Mutations in a helical minibinder against a Bdellovibrionales FIST domain-containing protein

The starting design is a 90-residue minibinder that lays its first helix across surface loops of a FIST domain-containing protein from Bdellovibrionales, with its third helix supporting one side. All structures here are computed, and every effect on binding is a prediction drawn from them rather than a measurement.

Target sequence: MKLSERSYSTKSVRPRPTIYAEPDGSLLIITTSWGETDLAAKVNEDIAKYVQAAVADVEVTSPFEFMTCFSDEANYLRVALLISNESVYRAENRGEYVGGVETLILFQRNNKLAYAQVGSPNLLIQKRGMGLAPVSVSYEASHELSSTFEIYPPLPQDLLGVDPSLNIRCGDLRIDEKDRLLVYSGGFWPHSMWSATEDGDDLHKVTQKIVQTSPDAPFWLGLVSL

Starting binder sequence: GEKEFAKALLNYFIMYMETEKRFVREAGAPEEIKEIALKMIDELLALMKEFLKEVDSLSEEEAEDMIEEAKEAFEDVEEELEELKEEAES

Predicted starting complex, target first:
């Protein structure tokens, strides 16, 4: 996997994610840190270490069981997030809020993509000759509240490290080398634009379409080639 | 209800304002302007945290009033921060 990214800033500020990418392109972690302390690099490191150990069949202590409804790869990502959530919650947020993260993990093995998500970015896939289709979409409070503010603040709802419990979206999908992924963090959700996006549209053109539709909403956008 | 929504909104405002402190610290503005901005953010954070402590004791109508007060305070501070940003760029 290879990521190209763009950010768009307005009067409202959306934190840019910290990217971890394996040299062989098999693992991509996109983490946005919220709060005064930037936790993203630590969270990325902890997730990558667990996934690397799990893939190498190295014994890793964890209180979290695999769920039989998910693949091994999806379980690796899910458990990595649960461990990270406990670590951040215990170290940073047990008493008073200090910070939390949003994260998307993408793990490619052969023609299968495992994913796990807490908050943004949202994951879409474009099959050859088709529009962009949502794969995993997390709720953000700004999606409901945008019409009630004069400023479009990014208001994430699902954060890793803030609560002992964690809402994780995870699974797998089949992929081909001609497919591409789009990853999107933004308070504005351009419903009709996704299905109308052509497989020939580059990152610049997709960015322009979002800006033209909602010029006041900040966002981050990534295009992942497989 | 309104109390659960108020808690969610206040926690989001606290998170966003804590993140803005990082952005202010990282900005290329004069230190005097940064100190003013951080003080305004800290005052707003203190207000939001007091609201969060009180929300469980409110009626649903009082929680709705608190939501509106919090939104107004947040928007006022954001506008003042924008004015400071423009001043720093002049």
């Amino acid at each position: 996997m290879k990521l190209s990214e763009r950010s768009y800033s307005t009067k409202s500020v959306r934190p840019r994610p910290t990217i971890y990418a394996e040299p062989d392109g098999s693992l991509l972690i996109i983490t946005t840190s919220w709060g005064e302390t930037d936790l993203a690099a630590k969270v990325n490191e902890d997730i990558a270490k667990y996934v690397q150990a799990a893939v190498a069949d190295v014994e890793v202590t964890s209180p979290f069981e695999f769920m039989t409804c998910f693949s091994d790869e999806a379980n690796y990502l899910r458990v990595a997030l649960l461990i990270s959530n406990e670590s951040v919650y215990r170290a940073e947020n047990r008493g008073e809020y200090v910070g939390g993260v949003e994260t998307l993990i993408l793990f490619q093995r052969n023609n299968k993509l495992a994913y796990a998500q807490v908050g943004s970015p949202n994951l879409l896939i474009q099959k050859r000759g088709m529009g962009l289709a949502p794969v995993s979409v997390s709720y953000e409070a700004s999606h409901e509240l945008s019409s009630t503010f004069e400023i479009y603040p990014p208001l994430p709802q699902d954060l890793l490290g803030v609560d002992p419990s964690l809402n994780i979206r995870c699974g797998d999908l089949r992929i081909d080398e001609k497919d591409r992924l789009l990853v999107y963090s933004g308070g504005f959700w351009p419903h009709s634009m996704w299905s109308a996006t052509e497989d020939g549209d580059d990152l610049h053109k997709v960015t322009q379409k979002i800006v033209q539709t909602s010029p006041d909403a900040p966002f981050w956008l990534g295009l992942v080639s497989l | 209800g309104e109390k659960e929504f108020a808690k969610a909104l206040l926690n989001y405002f606290i998170m966003y304002m804590e993140t803005e402190k990082r952005f202010v610290r990282e900005a290329g503005a004069p230190e005097e302007i940064k100190e003013i901005a951080l003080k305004m953010i800290d005052e707003l954070l203190a207000l939001m945290k007091e609201f969060l402590k009180e929300v469980d004791s409110l009626s649903e109508e009082e929680a709705e009033d608190m939501i509106e007060e919090a939104k107004e305070a947040f928007e006022d501070v954001e506008e003042e921060l924008e004015e400071l940003k423009e001043e720093a760029e002049s």

On binder helix 1, Y12, F13 and Y16 meet the target stretch from F149 to P156, while M15 and T19 lie against target W34. Further along, binder K21, R22 and R25 form salt bridges with target E36 and D38. Helix 3 gathers around target F149 and I151. Each variant is made from, and compared with, the best design so far, called the baseline.

R22H/F23Y alters an arginine that pairs with target D38 and hydrogen bonds to the backbone of target S33, and a phenylalanine resting on target V13 and P15. It would seem that the pair leaves predicted affinity lower. Y23 keeps both contacts, but H22 makes no lasting ones, and the binder's K21 and R25 lose their salt bridges. Histidine is shorter and mostly uncharged, which probably suits this acidic patch poorly, although its effect is not isolated.

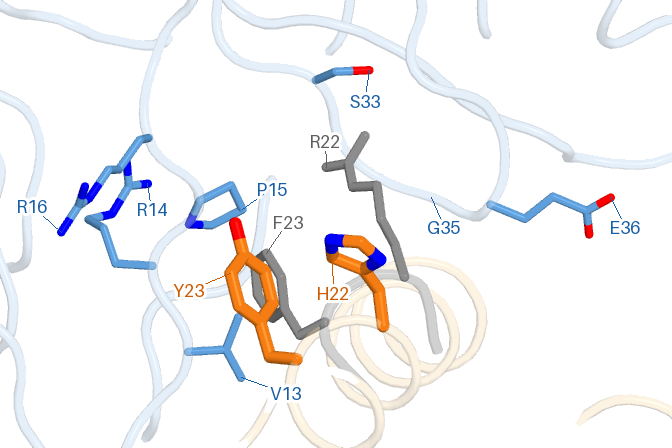
R22H/F23Y near target V13, P15, S33 and E36, with old side chains in gray, new ones in orange and target residues in blue. The close-ups each come from a single predicted structure, whose polar contacts are dashed; the text follows the consensus of the predictions, so the two can differ.

M15K replaces a methionine lying against target W34 and L159. Modelled against the target, the variant shows a loss in affinity. K15 reaches target Y97 and L159 but leaves W34, and a charged group may be costly among these largely nonpolar side chains.

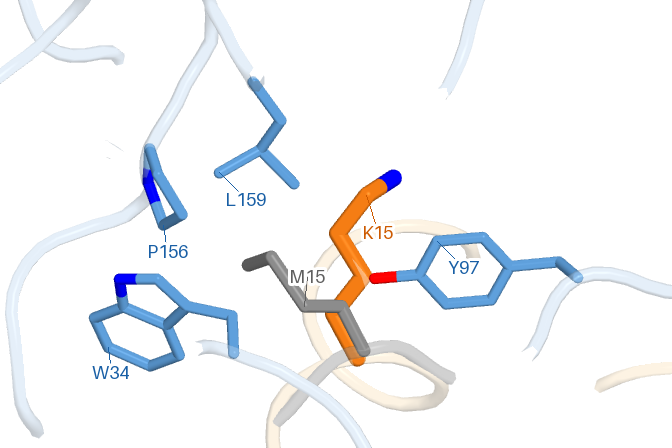
M15K with target W34, Y97, P156 and L159.

E18A/F74Y changes a glutamate that touches target G35 and sits near the like charge of target E36, and a phenylalanine against target F149. The binder bearing both is predicted to stick better than the baseline, which it replaces. A18 lies against G35 and E36, Y74 moves to target Y152 and P153, and binder Y12 gains a hydrogen bond to the backbone of target Q157. Relief of charge repulsion and a better seat for helix 3 may each contribute.

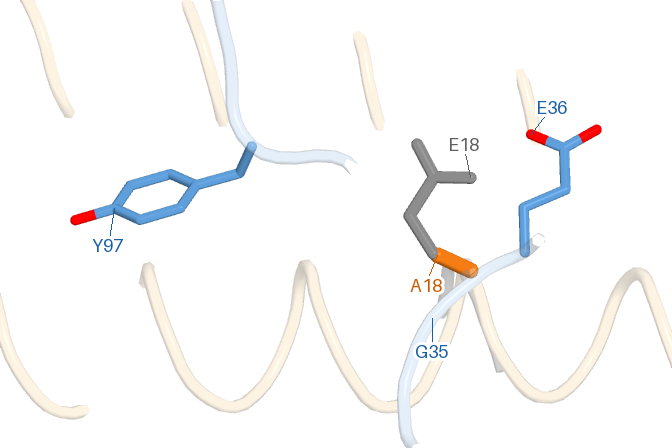
E18A with target G35, E36 and Y97.

M15A shortens the methionine, which in this baseline contacts target Y97, G99 and L159. The mutation appears to leave predicted affinity higher and is carried forward. A15 only grazes its surroundings, but binder Y12 now packs against target Q157, and binder Y74 gains contact with target F149 and a hydrogen bond to the backbone of target I151. A small side chain here plausibly lets the rest of the binder settle more closely.

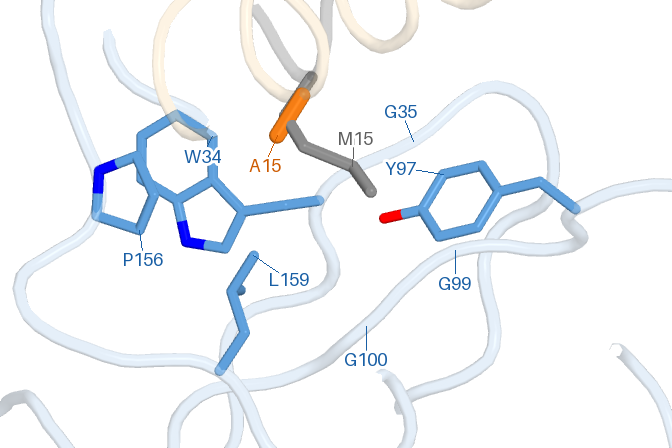
M15A with target W34, G35, Y97, G99 and L159.

Y16I/A18G replaces a tyrosine set against target W34, P153 and P154, and the alanine beside target G35. The computed result is a large loss in affinity. I16 retains only P153, G18 scarcely reaches the target, and binder Y12 loses its hold on target Q157. Isoleucine probably cannot cover the surface that the ring did, and glycine may also weaken the helix.

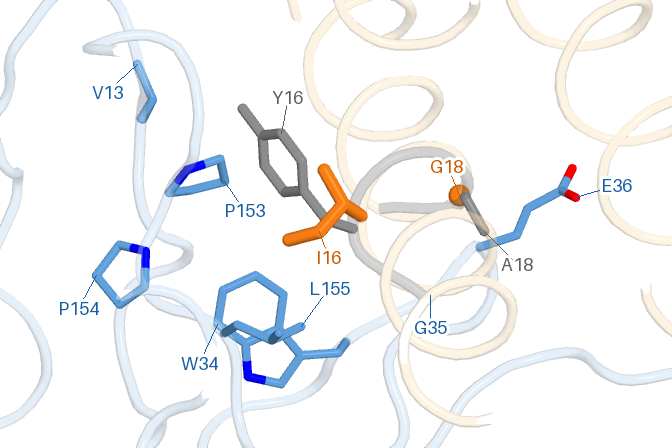
Y16I/A18G with target W34, G35, E36, P153 and P154.

R22H/E78D alters the arginine bound to target D38 and the backbone of target S33 and G35, and a glutamate resting on target I151. This binder is expected to stick far worse than the baseline. H22 again has no stable partner, D78 only brushes target K11, and binder Y74 and E75 lose their hydrogen bonds to the target backbone. Two losses involving R22H suggest that the arginine matters, though neither tests it alone.

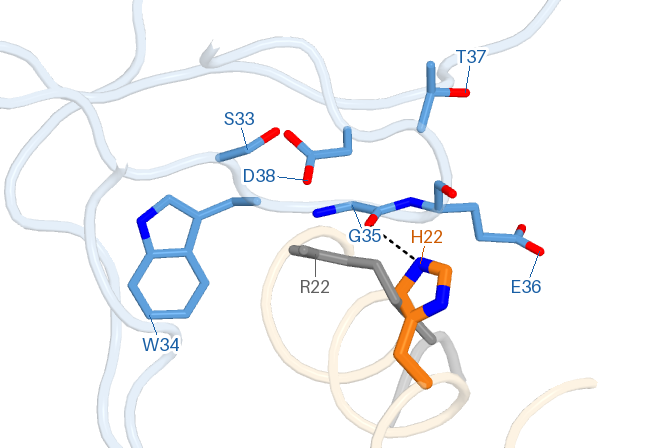
R22H with target S33, G35, E36 and D38.

F13Y/Y16I changes the phenylalanine against target F149 and P153, and the tyrosine against target W34, P153 and P154. Together they seem to leave predicted affinity much lower. The binder shifts on the target, Y13 makes no persistent contact, and I16 keeps W34 and P153 but not P154. A hydroxyl may be unwelcome at the nonpolar site of position 13, but Y16I, shared with an earlier large loss, could be responsible instead.

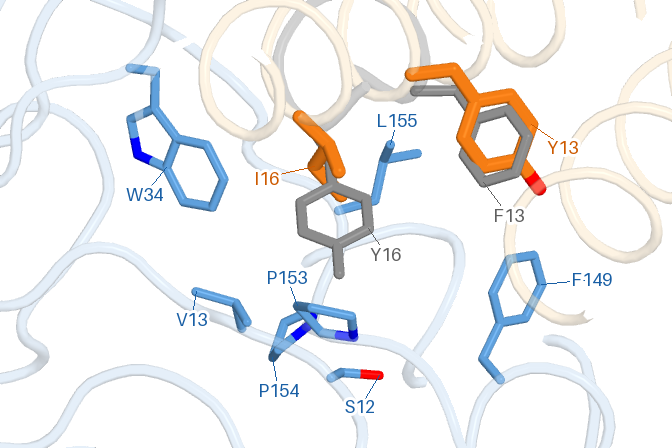
F13Y/Y16I with target W34, F149, P153 and P154.

R25K exchanges an arginine that lies against target E36 and forms a salt bridge with it. In the model, the variant shows essentially no change in affinity, and the baseline stands. K25 keeps the salt bridge, so either positive side chain seems adequate.

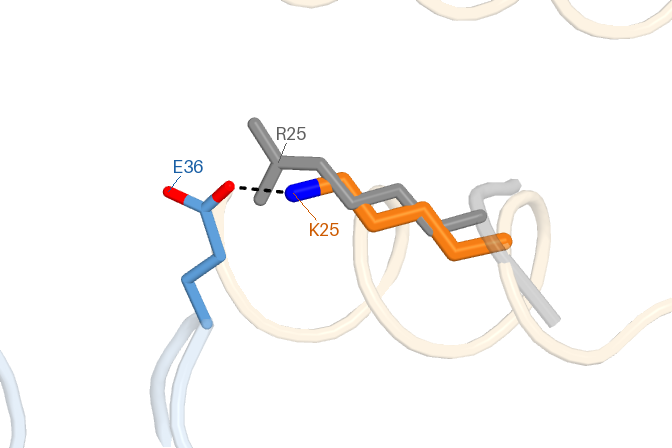
R25K with target E36.

L9W/A15W enlarges a leucine touching target L145 and the alanine that grazes target W34, G35, Y97 and L159. The resulting binder is predicted to hold far less well than the baseline. W9 meets target Y152, and W15 contacts all the alanine's neighbors plus target G99 and V162. However, binder Y12, F13 and Y16 lose target L159, F149 and P154, respectively. The added bulk probably props helix 1 away from its existing partners.

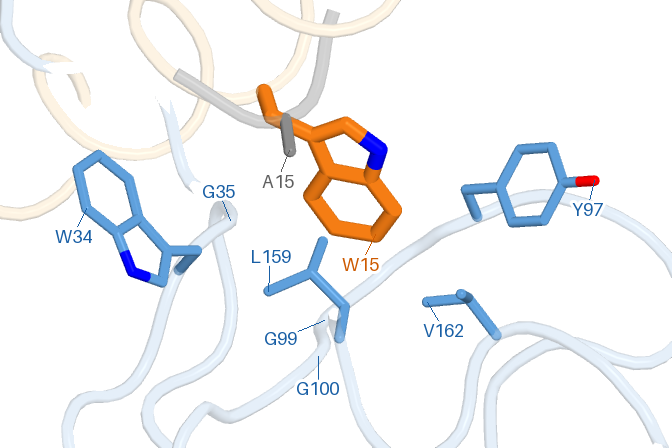
A15W with target W34, G35, Y97, G99, L159 and V162.

T19N/E75M replaces a threonine that touches target P15 and hydrogen bonds to the backbone of target G35. It also replaces a glutamate that touches target F149 and bonds to the backbone of target E150, despite their like charges. It would seem that the pair leaves predicted affinity far lower. N19 keeps its hydrogen bond but trades P15 for target W34, while M75 keeps only F149. Binder R22 and F23 also lose contacts, suggesting that threonine helps seat this end of the helix, although the lost bond to E150 may matter too.

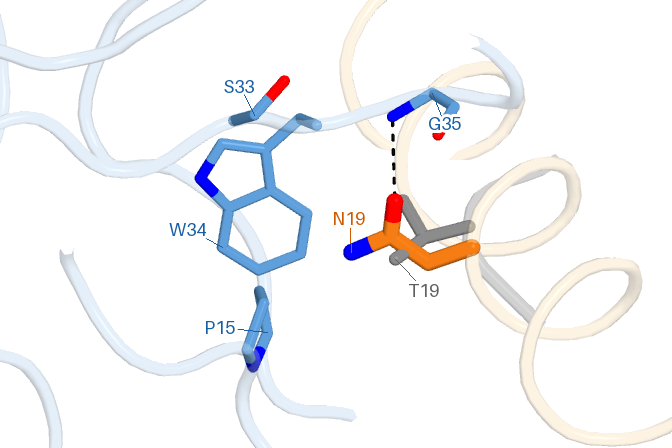
T19N with target P15, S33, W34 and G35.

A18Y/I33A changes the alanine beside target G35 and a helix 2 isoleucine with no lasting target contact. The variant's computed affinity is about unchanged, and it is not adopted. Y18 adds contacts with target E36 and V98 and a hydrogen bond to target E96, while A33 stays off the interface and binder Y74 loses its bond to target I151. Position 18 evidently has room for a ring, but the contacts do not explain the lack of a gain.

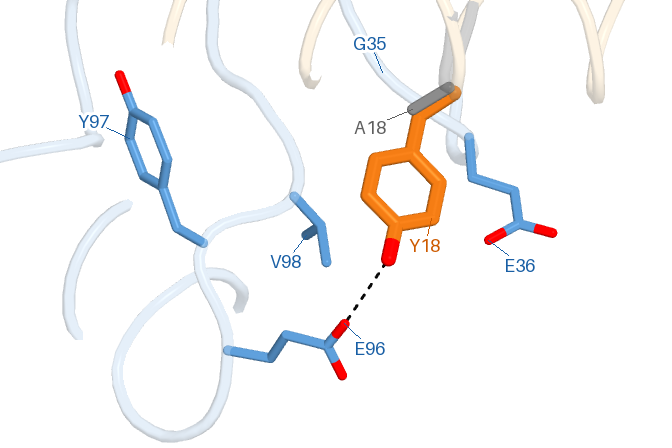
A18Y with target G35, E36, E96 and V98.

Y74F removes the hydroxyl from a tyrosine that rests on target F149 and P153 and hydrogen bonds to the backbone of target I151. This binder is expected to stick less well than the baseline. F74 touches all three residues but lacks the bond, and binder F13 loses P153. This single reversal suggests that tyrosine contributed to the earlier E18A/F74Y gain, perhaps through both polar contact and ring placement.

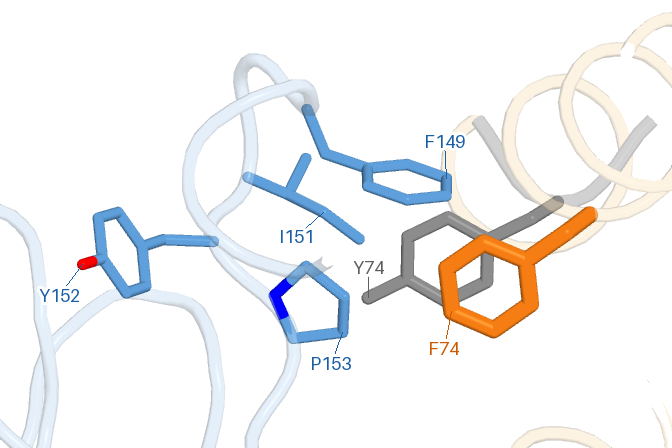
Y74F with target F149, I151, Y152 and P153.

Y74L puts an aliphatic side chain in place of the same tyrosine, among target F149, I151 and P153. It appears to leave predicted affinity lower. L74 reaches only F149, and the contacts at the start of binder helix 1 rearrange. Leucine probably lacks both the reach and the polar group that serve this site.

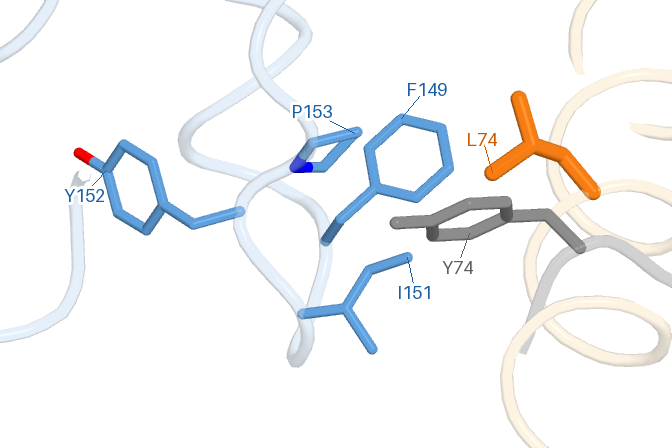
Y74L with target F149, I151, Y152 and P153.

E2L/A15K alters a glutamate with no regular target partner and the alanine lightly touching target W34, G35, Y97 and L159. The modelled outcome is a large drop in affinity. L2 remains off the interface, K15 contacts Y97 and L159, and binder Y12 loses L159 and its hydrogen bond to target Q157. Lysine is the likelier cause, since it also fared poorly on its own at this position.

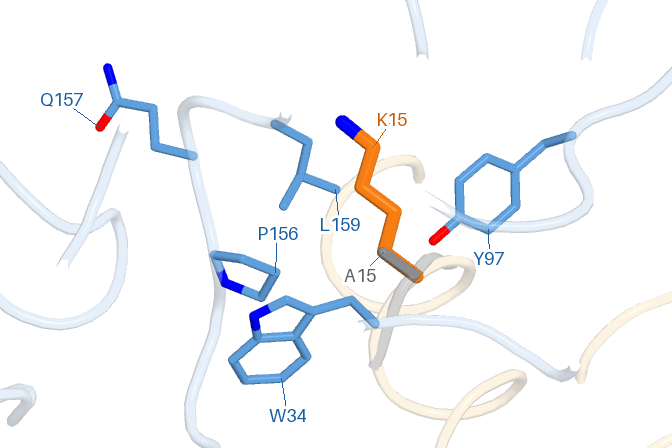
A15K with target W34, Y97, Q157 and L159.

A15L/E75M changes that alanine, beside target W34 and Y97, and the glutamate that touches target F149 and bonds to the backbone of target E150. The binder carrying both is predicted to stick worse than the baseline. L15 meets target W34, Y97 and P156, but binder Y12 loses P156 and Q157, and M75 has no steady contact. Leucine may displace Y12, though E75M could share the cost.

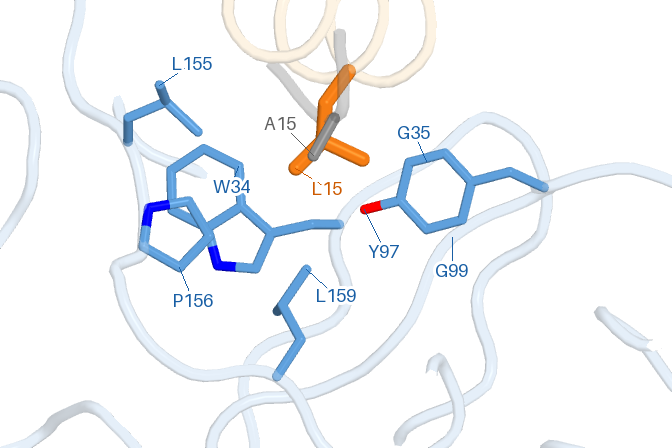
A15L with target W34, Y97, P156 and L159.

A15I/K71R replaces the same lightly engaged alanine and a lysine that touches target F149 and hydrogen bonds to the backbone of target T148. The pair seems to leave predicted affinity lower. I15 packs against target W34, Y97 and L159, while binder Y12 loses L159 and binder F13 loses target F149 and P153. R71 keeps F149 but not the hydrogen bond. Crowding at position 15 again fits, although the two effects cannot be separated.

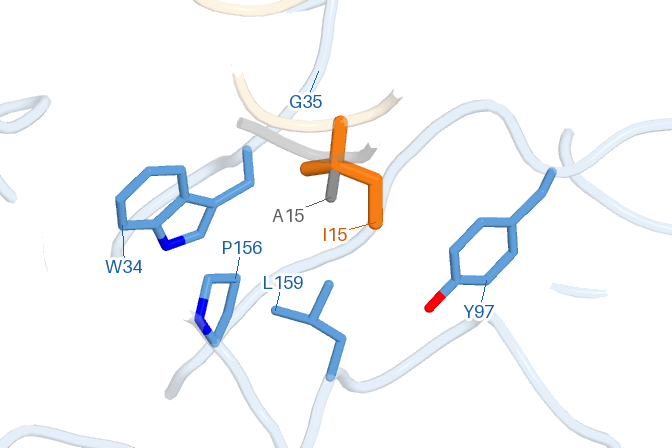
A15I with target W34, G35, Y97 and L159.

F5I/F13L replaces two phenylalanines, the first against target L145 and the second against target F149 and P153. Modelled against the target, the variant shows a gain in affinity and becomes the baseline. I5 only skims L145, whereas L13 keeps both its partners and adds target L155. Binder L9 moves from L145 to F149. Smaller nonpolar side chains may fit this surface more closely, but neither mutation is tested alone.

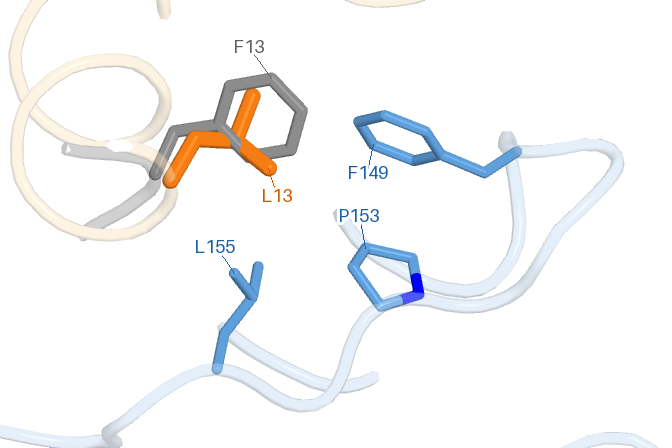
F13L with target F149, P153 and L155.

The best design overall therefore carries F5I/F13L/M15A/E18A/F74Y. Its predicted binding is far better than that of the starting design, and its interface is modelled with confidence.

Final binder sequence: GEKEIAKALLNYLIAYMATEKRFVREAGAPEEIKEIALKMIDELLALMKEFLKEVDSLSEEEAEDMIEEAKEAYEDVEEELEELKEEAES

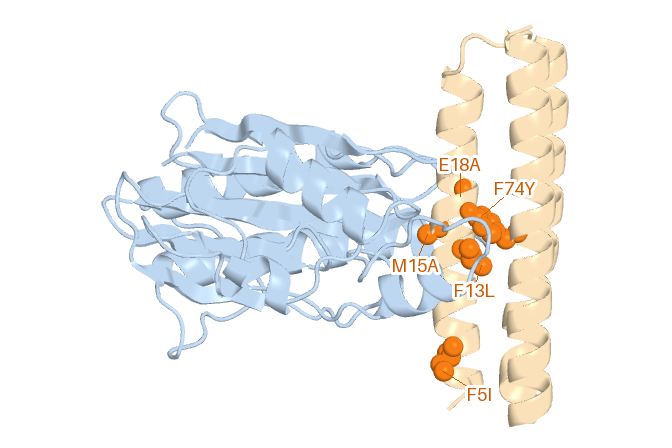
The final complex, with the target in pale blue, the binder in pale orange and side chains that differ from the start as orange spheres.

Against this target, the predictions favor a binder that covers the largely nonpolar stretch from target F149 to L159. Leucines at binder positions 9 and 13 and tyrosines at 12 and 16 do this from helix 1, with both tyrosines also hydrogen bonding to the target backbone. On helix 3, tyrosine is preferred at 74 over phenylalanine or leucine, flanked by K71 and E75, which bond to the backbone of target T148 and E150. Position 15 is best kept small, as alanine, while 18 accepts alanine or tyrosine beside target E36. Binder T19 and F23 cover target P15. The acidic patch at target E36 and D38 favors positive side chains, with lysine at 21, arginine at 22 and either at 25.

The predictions disfavor bulk or charge at binder position 15, where extra local contacts repeatedly come at the expense of neighboring ones. They also caution against giving up Y16, T19, R22 or the hydrogen bonds of K71 and E75, although that evidence comes entirely from paired mutations.